The surface that the nanobody covered on its target, a YraN family protein from Slackia, was a patch of strands and loops bordered by helices. It was rich in acidic side chains, with aromatic rings lying among them.

Target sequence: MCNNSLFEKAVKASARFLERRGYEVAEQNWSPEGSDESVPLIAYDDDTLVFIDVKVRNGAEGFAPEAETDREAMEVLAAKYLAETDVDPDFRVRFDIISMMVIAESRALLRHHINAFSEAA

Starting nanobody (VHH) sequence: QVQLVESGGGLVQAGGSLKVSCAASGRRIGIYIVAWFRQAPGKEREFVSGIRIGGGTEYADSVKGRFTISRDNTKNTVSLQMDSLKPEDTAVYYCAAIANALPTLSLPEDYKYWGQGTQVTVSS

Structure prediction before any mutation:
């Protein structure tokens, strides 16, 4: 099986997308020590520390629904990151989802769902 | 992208003091681990001091008690106050930055952004 998975390419592409939008990418595929769970991207949007799930599908399948993100798992991973790192406690925390749809070998459509874990949810 | 520019280097007599500063533009300095490295002619870059996002500091053994690293988020700078300078402190001083968490600050290959350096010369 290929080690260059569609997911790994999607994470790298999403990181570049965020950097072009002014984010500072801090981590790609971060995992707590000893865990097999990971956060696809962690980045700063000015004063906000953002935890970002990445979903990718082939174009025939359409964009992945937001419901596929395990919100509780992401929040637990975020709490572990904050506990393991020396992040300024005054930074706000936000959760985003990036959904990508691959439509050709070098072409993908991307939706960035800012603040996908809003308080109202 | 963050841009880093060092300043404050110069010539000073042994036993004297000097302050070098690293100014950031394009991003807030407070989202980075920032470290000072130095390189003397014919030697490899060596770690001097670093400051973590939350303010924790590390120092190389050779500079502990003489050098103090600090951050000023208002001026968007990290500074290194160097006291009791010795001729062996003569080097080009570089600031470096990275947004990732690091277990130790001392490895230059861990840093993504680098300044151009400022020369510090300590005469005997």
């Amino acid at each position: 099986m290929c080690n260059n998975s569609l997911f790994e390419k999607a994470v790298k592409a999403s990181a570049r997308f965020l950097e072009r939008r002014g984010y500072e990418v801090a981590e790609q595929n971060w995992s707590p020590e000893g865990s097999d769970e990971s956060v696809p991207l962690i980045a700063y949007d000015d004063d906000t520390l953002v935890f970002i799930d990445v979903k990718v599908r082939n174009g025939a399948e359409g964009f992945a629904p937001e419901a596929e993100t395990d919100r509780e798992a992401m929040e637990v991973l975020a709490a572990k990151y904050l506990a393991e790192t020396d992040v300024d406690p005054d930074f706000r925390v936000r959760f985003d989802i990036i959904s990508m749809m691959v439509i050709a070998e070098s072409r993908a459509l991307l939706r960035h769902h800012i603040n996908a874990f809003s308080e109202a949810a | 992208q963050v841009q880093l520019v060092e300043s404050g280097g110069g010539l000073v007599q042994a036993g004297g003091s000097l302050k070098v500063s690293c100014a950031a533009s394009g991003r807030r300095i407070g989202i980075y681990i920032v470290a000072w490295f130095r390189q003397a002619p014919g030697k490899e870059r060596e770690f001097v001091s670093g400051i973590r996002i939350g303010g924790g500091t590390e120092y190389a053994d050779s500079v502990k008690g003489r050098f103090t690293i600090s951050r000023d988020n208002t001026k968007n700078t990290v500074s290194l106050q160097m006291d009791s300078l010795k001729p062996e402190d003569t080097a080009v001083y570089y600031c470096a930055a990275i947004a990732n968490a690091l277990p130790t600050l001392s490895l230059p290959e861990d840093y993504k952004y680098w300044g151009q350096g400022t020369q510090v010369t300590v005469s005997s």

Residues are numbered sequentially along each chain, not by an antibody scheme. All structures and binding outcomes described here were computed, and none was measured.

In the starting model, the target's Glu24 gathered the binder's Arg27, Ile31 and Tyr32 from CDR1 and Ala99 and Tyr113 from CDR3. The binder's Arg28 and Lys112 formed salt bridges with target Asp47 and Glu19, respectively, while Gly54 in CDR2 made a backbone hydrogen bond with target Asp86. Each trial made replacements in the parent, the best design up to that point, and was compared with it.

The first trial, Arg27→His + Gly54→Arg, was predicted to be tolerated, scarcely differing from the parent. In CDR1, histidine gave up the arginine's salt bridge with target Glu24 and its hydrogen bond to the Tyr23 backbone, bonding instead to the Gly22 backbone. In CDR2, the new arginine packed along target Asp86, Val87 and Pro89 and hydrogen-bonded to the Val87 backbone. Gain and loss may have cancelled, and the parent was retained.

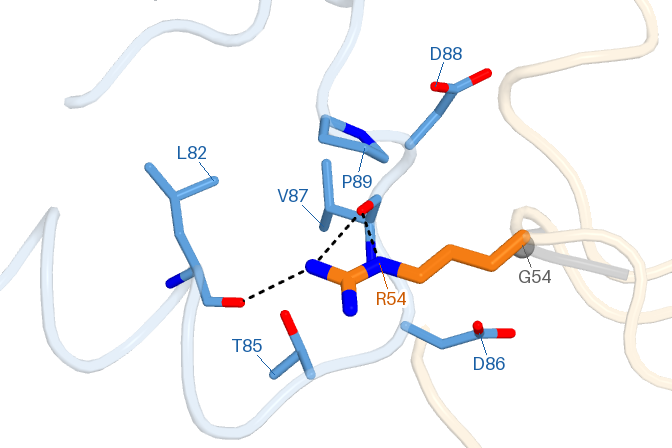
Gly54→Arg beside target Asp86, Val87 and Pro89, with the old residue in gray, the new one in orange and the target's residues in blue. Each close-up shows one of several predicted models, with close polar atoms joined by dashes; a bond that most other predictions lack is treated as absent in the text.

Tyr32→Leu + Gly55→Pro was predicted to be damaging. The tyrosine had packed against target Glu24 and hydrogen-bonded to it, whereas the CDR2 glycine only grazed Asp86. Leucine cannot make that bond and proline restricts a loop's backbone, so either could have been responsible. The variant could not be placed reliably on the target.

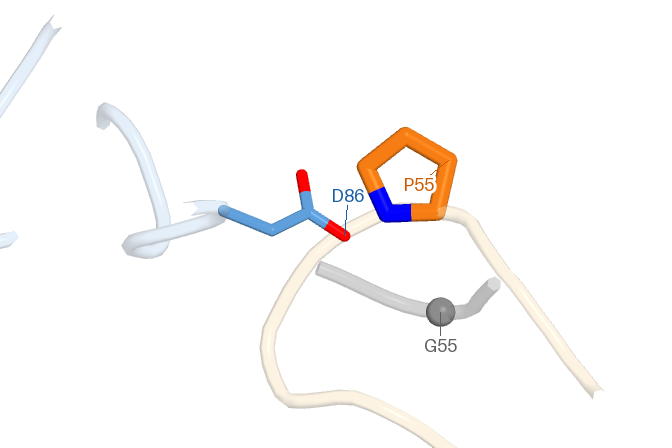
Gly55→Pro near target Asp86, with the variant laid onto the parent's pose.

A damaging effect was also predicted for Ile33→Thr, which left the binding geometry uncertain. This CDR1 isoleucine had no persistent contact with the target, so lost contacts did not explain the result. It may have supported the binder's own loops in a way that a smaller, polar residue could not.

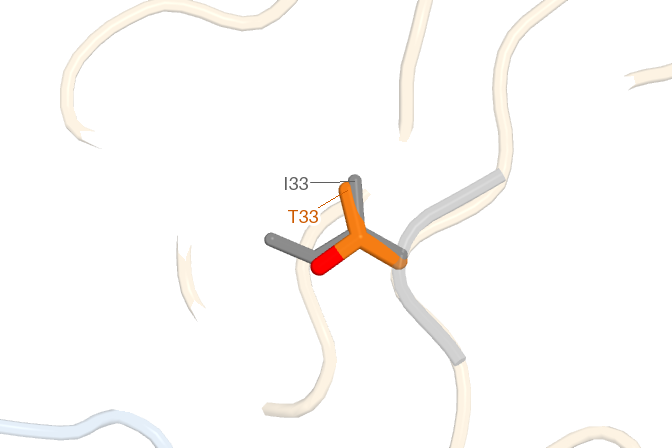
Ile33→Thr, with no target residue close enough to be drawn.

Ile53→Arg + Asn100→Gln was predicted to be highly advantageous. Isoleucine had merely brushed the target from CDR2, but arginine formed a salt bridge and a backbone hydrogen bond with Asp86, packed on Asp86 and Val87, and hydrogen-bonded to Tyr44. The binder's neighbouring Arg52 also paired with Asp86. In CDR3, glutamine still rested against target Glu27 but lost the asparagine's hydrogen bonds to that residue and the Ala26 backbone. Positive charge beside an acidic loop was a plausible source of the gain, although neither replacement was tested alone. Both passed into the new parent.

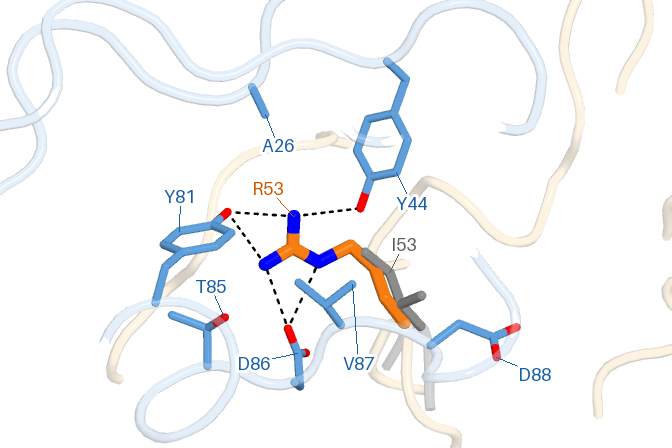
Ile53→Arg among target Tyr44, Tyr81, Asp86 and Val87.

For Tyr32→His + Ile33→Lys, the prediction was severely damaging, and no dependable complex emerged. The pair removed the tyrosine's hold on target Glu24 and put a charge in place of a hydrophobic residue that hardly reached Asp86. This trial could not separate the two effects.

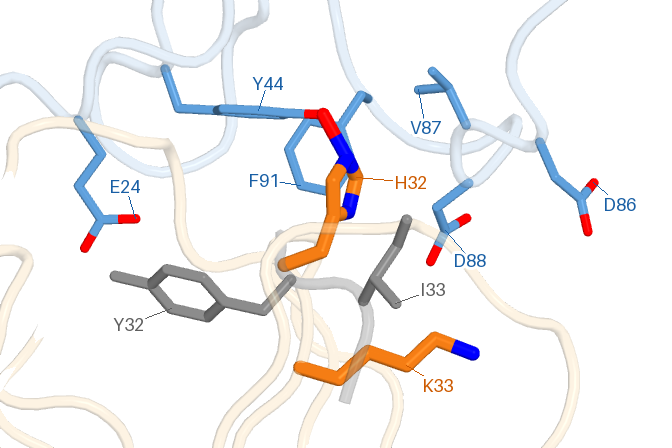
Tyr32→His + Ile33→Lys near target Glu24, Tyr44 and Asp86.

Tyr32→His alone was likewise predicted to be severely damaging, again without a settled pose, so the lysine was not needed for a large loss. Histidine is aromatic and can donate a hydrogen bond, but it is shorter than tyrosine and probably could not reproduce the same fit against target Glu24.

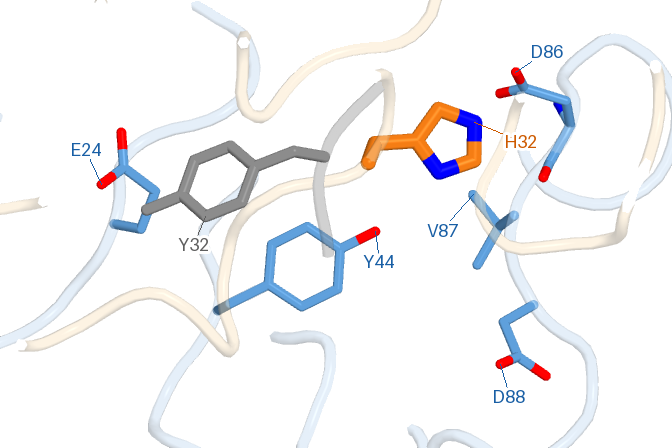
Tyr32→His near target Glu24 and Tyr44, with the variant laid onto the parent's pose.

The combination Arg53→Tyr + Lys112→Asn was predicted to be very damaging. It withdrew positive charge from both CDR2 and CDR3, where the parent had salt bridges to target Asp86 and Glu19. Weaker attraction to an acidic surface was a reasonable explanation, but with no trustworthy pose the loss could not be assigned to either site.

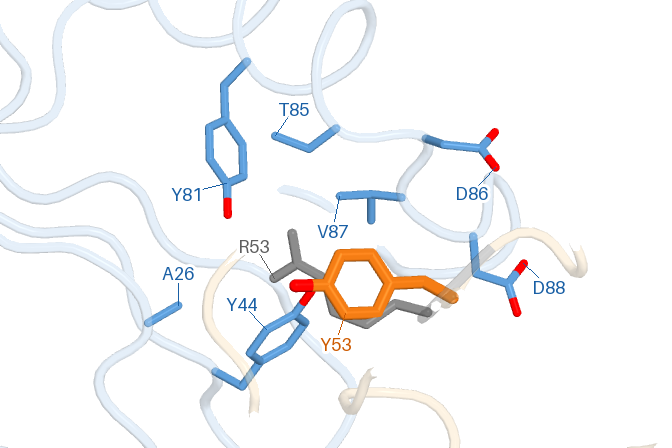
Arg53→Tyr among target Tyr44, Tyr81, Asp86 and Val87.

Gly30→Asn was predicted to be advantageous. Where the CDR1 glycine had only skimmed target Phe91, asparagine packed against the ring and hydrogen-bonded to Asp88. Elsewhere in the binder, Arg28 gained packing on Phe91 and the framework residue Arg71 formed a salt bridge with Asp88, although Arg53 lost its bond to Tyr44. A small amide apparently suited a site with an aromatic ring beside a carboxylate, and it was carried forward.

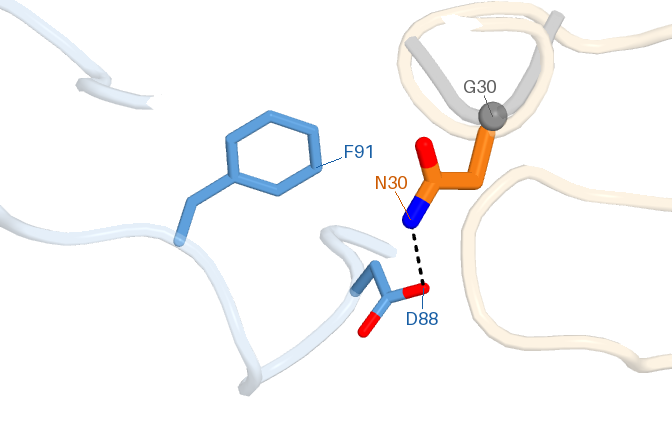
Gly30→Asn beside target Asp88 and Phe91.

Next came Ile31→Val + Ala101→His, with an advantageous predicted effect. In CDR1, valine preserved the isoleucine's packing on target Glu24, Tyr44 and Phe91. In CDR3, histidine kept the alanine's backbone bond to target Glu27 and its contact with Thr85, and added a hydrogen bond to Asp86. The binder's Arg27 lost its bond to the Tyr23 backbone. The added link to Asp86 may have helped, but a better fit of the smaller valine could not be excluded. This variant became the parent.

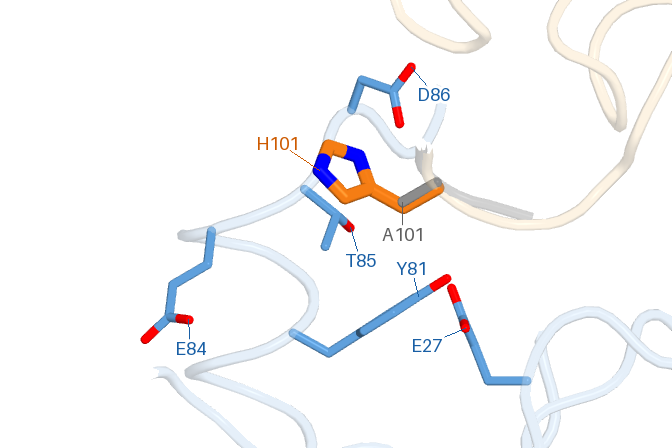
Ala101→His near target Glu27, Thr85 and Asp86.

Arg27→Gly + Ala99→Thr was predicted to be strongly damaging. Glycine abandoned the arginine's salt bridge and packing with target Glu24, along with its bond to the Gly22 backbone. Threonine kept the alanine's contacts with target Glu24 and Ala26 and added a hydrogen bond to the Val25 backbone, yet the binder's Val31 slipped off Glu24 and Arg53 off Val87. The lost charge, crowding by threonine, or both may have outweighed the new bond.

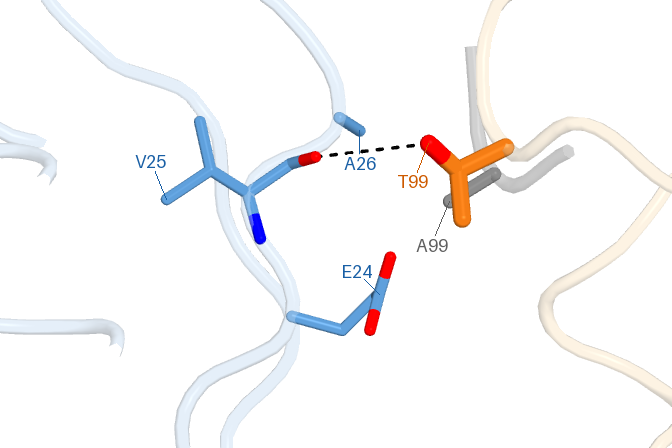
Ala99→Thr against target Glu24, Val25 and Ala26.

Though chemically conservative, Ile33→Leu + Gln100→Asn was predicted to be very damaging. Before and after, binder position 33 only just reached target Asp86, and position 100 made marginal contact with Ala26 and Glu27. The restored asparagine did not recover its original hydrogen bonds. The contacts offered no explanation for so large a loss, and an effect on loop shape remained conjecture.

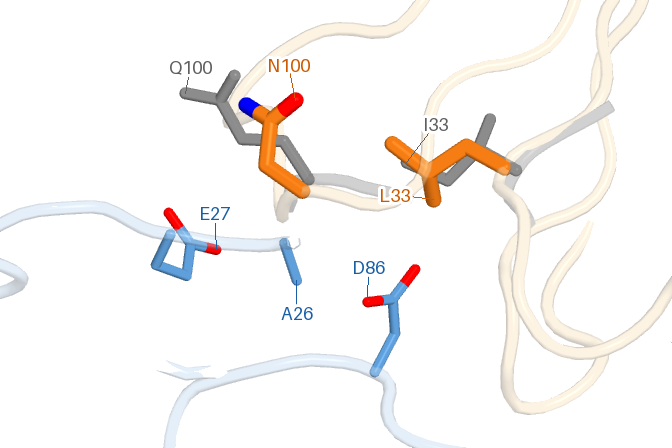
Ile33→Leu + Gln100→Asn near target Ala26, Glu27 and Asp86.

The prediction for Tyr32→Lys was severely damaging, with no reliable placement of the binder. Lysine might in principle have paired with target Glu24, the tyrosine's partner, but charge was evidently no substitute. Together with the histidine and leucine variants, this suggested that the site needed tyrosine's combination of a broad ring and a far-reaching hydroxyl.

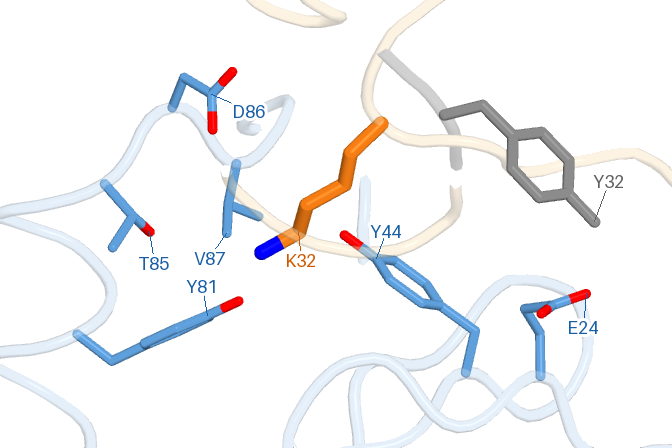
Tyr32→Lys near target Glu24 and Tyr44, with the variant laid onto the parent's pose.

Val31→Leu + His101→Pro was predicted to be highly damaging and yielded no convincing complex. Leucine branches differently from both valine and isoleucine and may have fitted poorly among target Glu24, Tyr44 and Phe91. Proline removed the side chain that bonded to Asp86, and its lack of a backbone NH could also have broken the bond to Glu27.

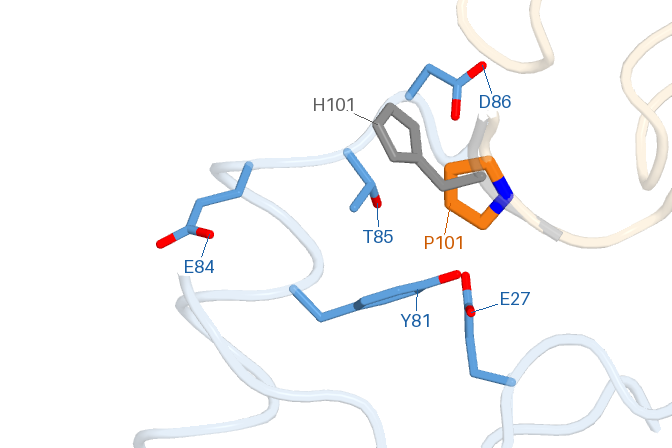
His101→Pro near target Glu27, Thr85 and Asp86, with the variant laid onto the parent's pose.

A severely damaging outcome was predicted for Ala99→Trp. The alanine's methyl group had lain against target Glu24 and Ala26, and there was probably no room for an indole ring. Since the variant found no well-defined pose, the clash was only an inference.

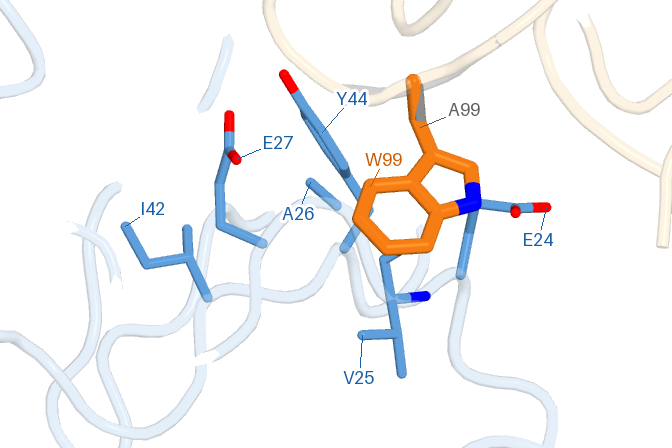
Ala99→Trp beside target Glu24, Val25, Ala26 and Tyr44, with the variant laid onto the parent's pose.

Arg53→Trp + His101→Trp was also predicted to be very damaging, and its orientation on the target was unresolved. In the parent, both residues engaged target Asp86, and the arginine by now also hydrogen-bonded to Tyr81. Bulky, neutral rings were presumably ill suited to converge on a carboxylate, though their separate effects were unknown.

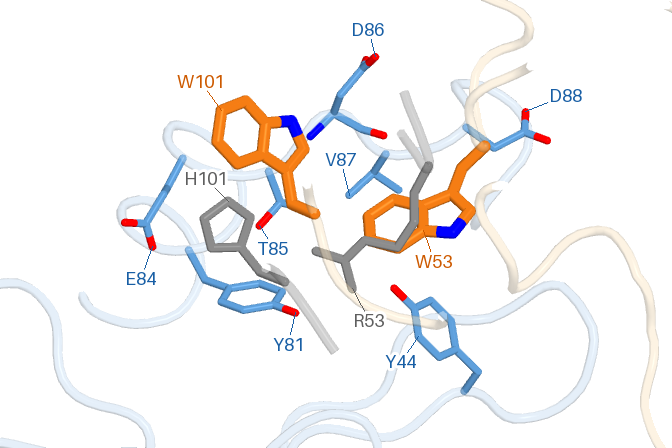
Arg53→Trp + His101→Trp around target Tyr81, Thr85 and Asp86.

Tyr113→His was predicted to be damaging. Like the CDR3 tyrosine, histidine packed on target Glu24 and hydrogen-bonded to it. Farther away, the binder's Ala99 gained contact with Tyr44, while Arg28 lost packing on Asp46 and Arg53 on Val87. The shorter ring may have kept its bond at the cost of shifting the binder slightly.

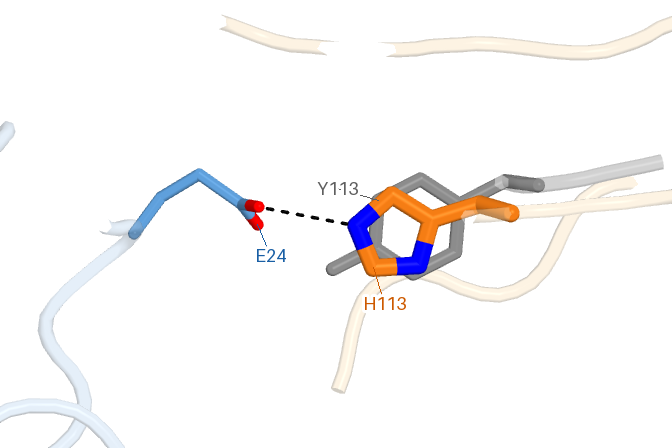
Tyr113→His beside target Glu24.

The best design overall carried Gly30→Asn + Ile31→Val + Ile53→Arg + Asn100→Gln + Ala101→His. It was predicted to bind far better than the starting nanobody, and its interface was modelled with confidence.

Final sequence: QVQLVESGGGLVQAGGSLKVSCAASGRRINVYIVAWFRQAPGKEREFVSGIRRGGGTEYADSVKGRFTISRDNTKNTVSLQMDSLKPEDTAVYYCAAIAQHLPTLSLPEDYKYWGQGTQVTVSS

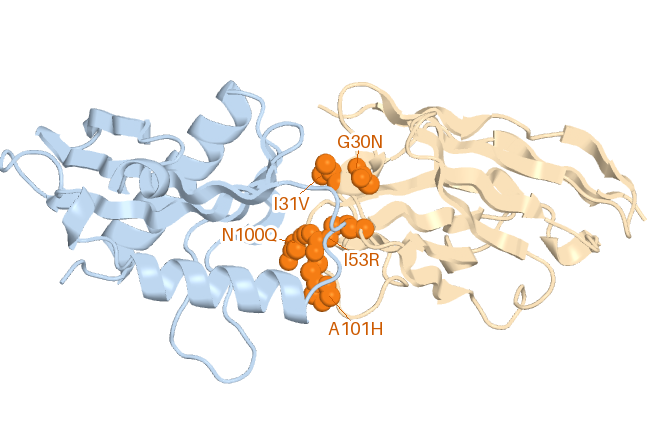
The whole final complex, with the target in pale blue, the binder in pale orange and the side chains that differ from the start as orange spheres.

The predictions favored a binder that held two acidic centres on this target. At Glu24, they favored tyrosines at binder positions 32 and 113, supported by Arg27 and a small residue at 99. At the loop bearing Asp86 and Asp88, they favored cations and hydrogen-bond donors: Arg53 and His101 toward Asp86, with Arg52 alongside, and Asn30 and Arg71 toward Asp88. A compact, β-branched side chain at binder position 31 suited target Tyr44 and Phe91, while the binder's Arg28 and Lys112 met the outlying Asp46 and Glu19.

The changes to avoid were shortening either tyrosine, placing a bulky ring at 99, and disturbing Ile33 despite its slight contact with the target. Aromatic rings at 53, proline at 55 or 101, tryptophan at 101, leucine at 31 and glycine at 27 also appeared in disfavored designs, but only alongside other replacements, so the case against each was less certain.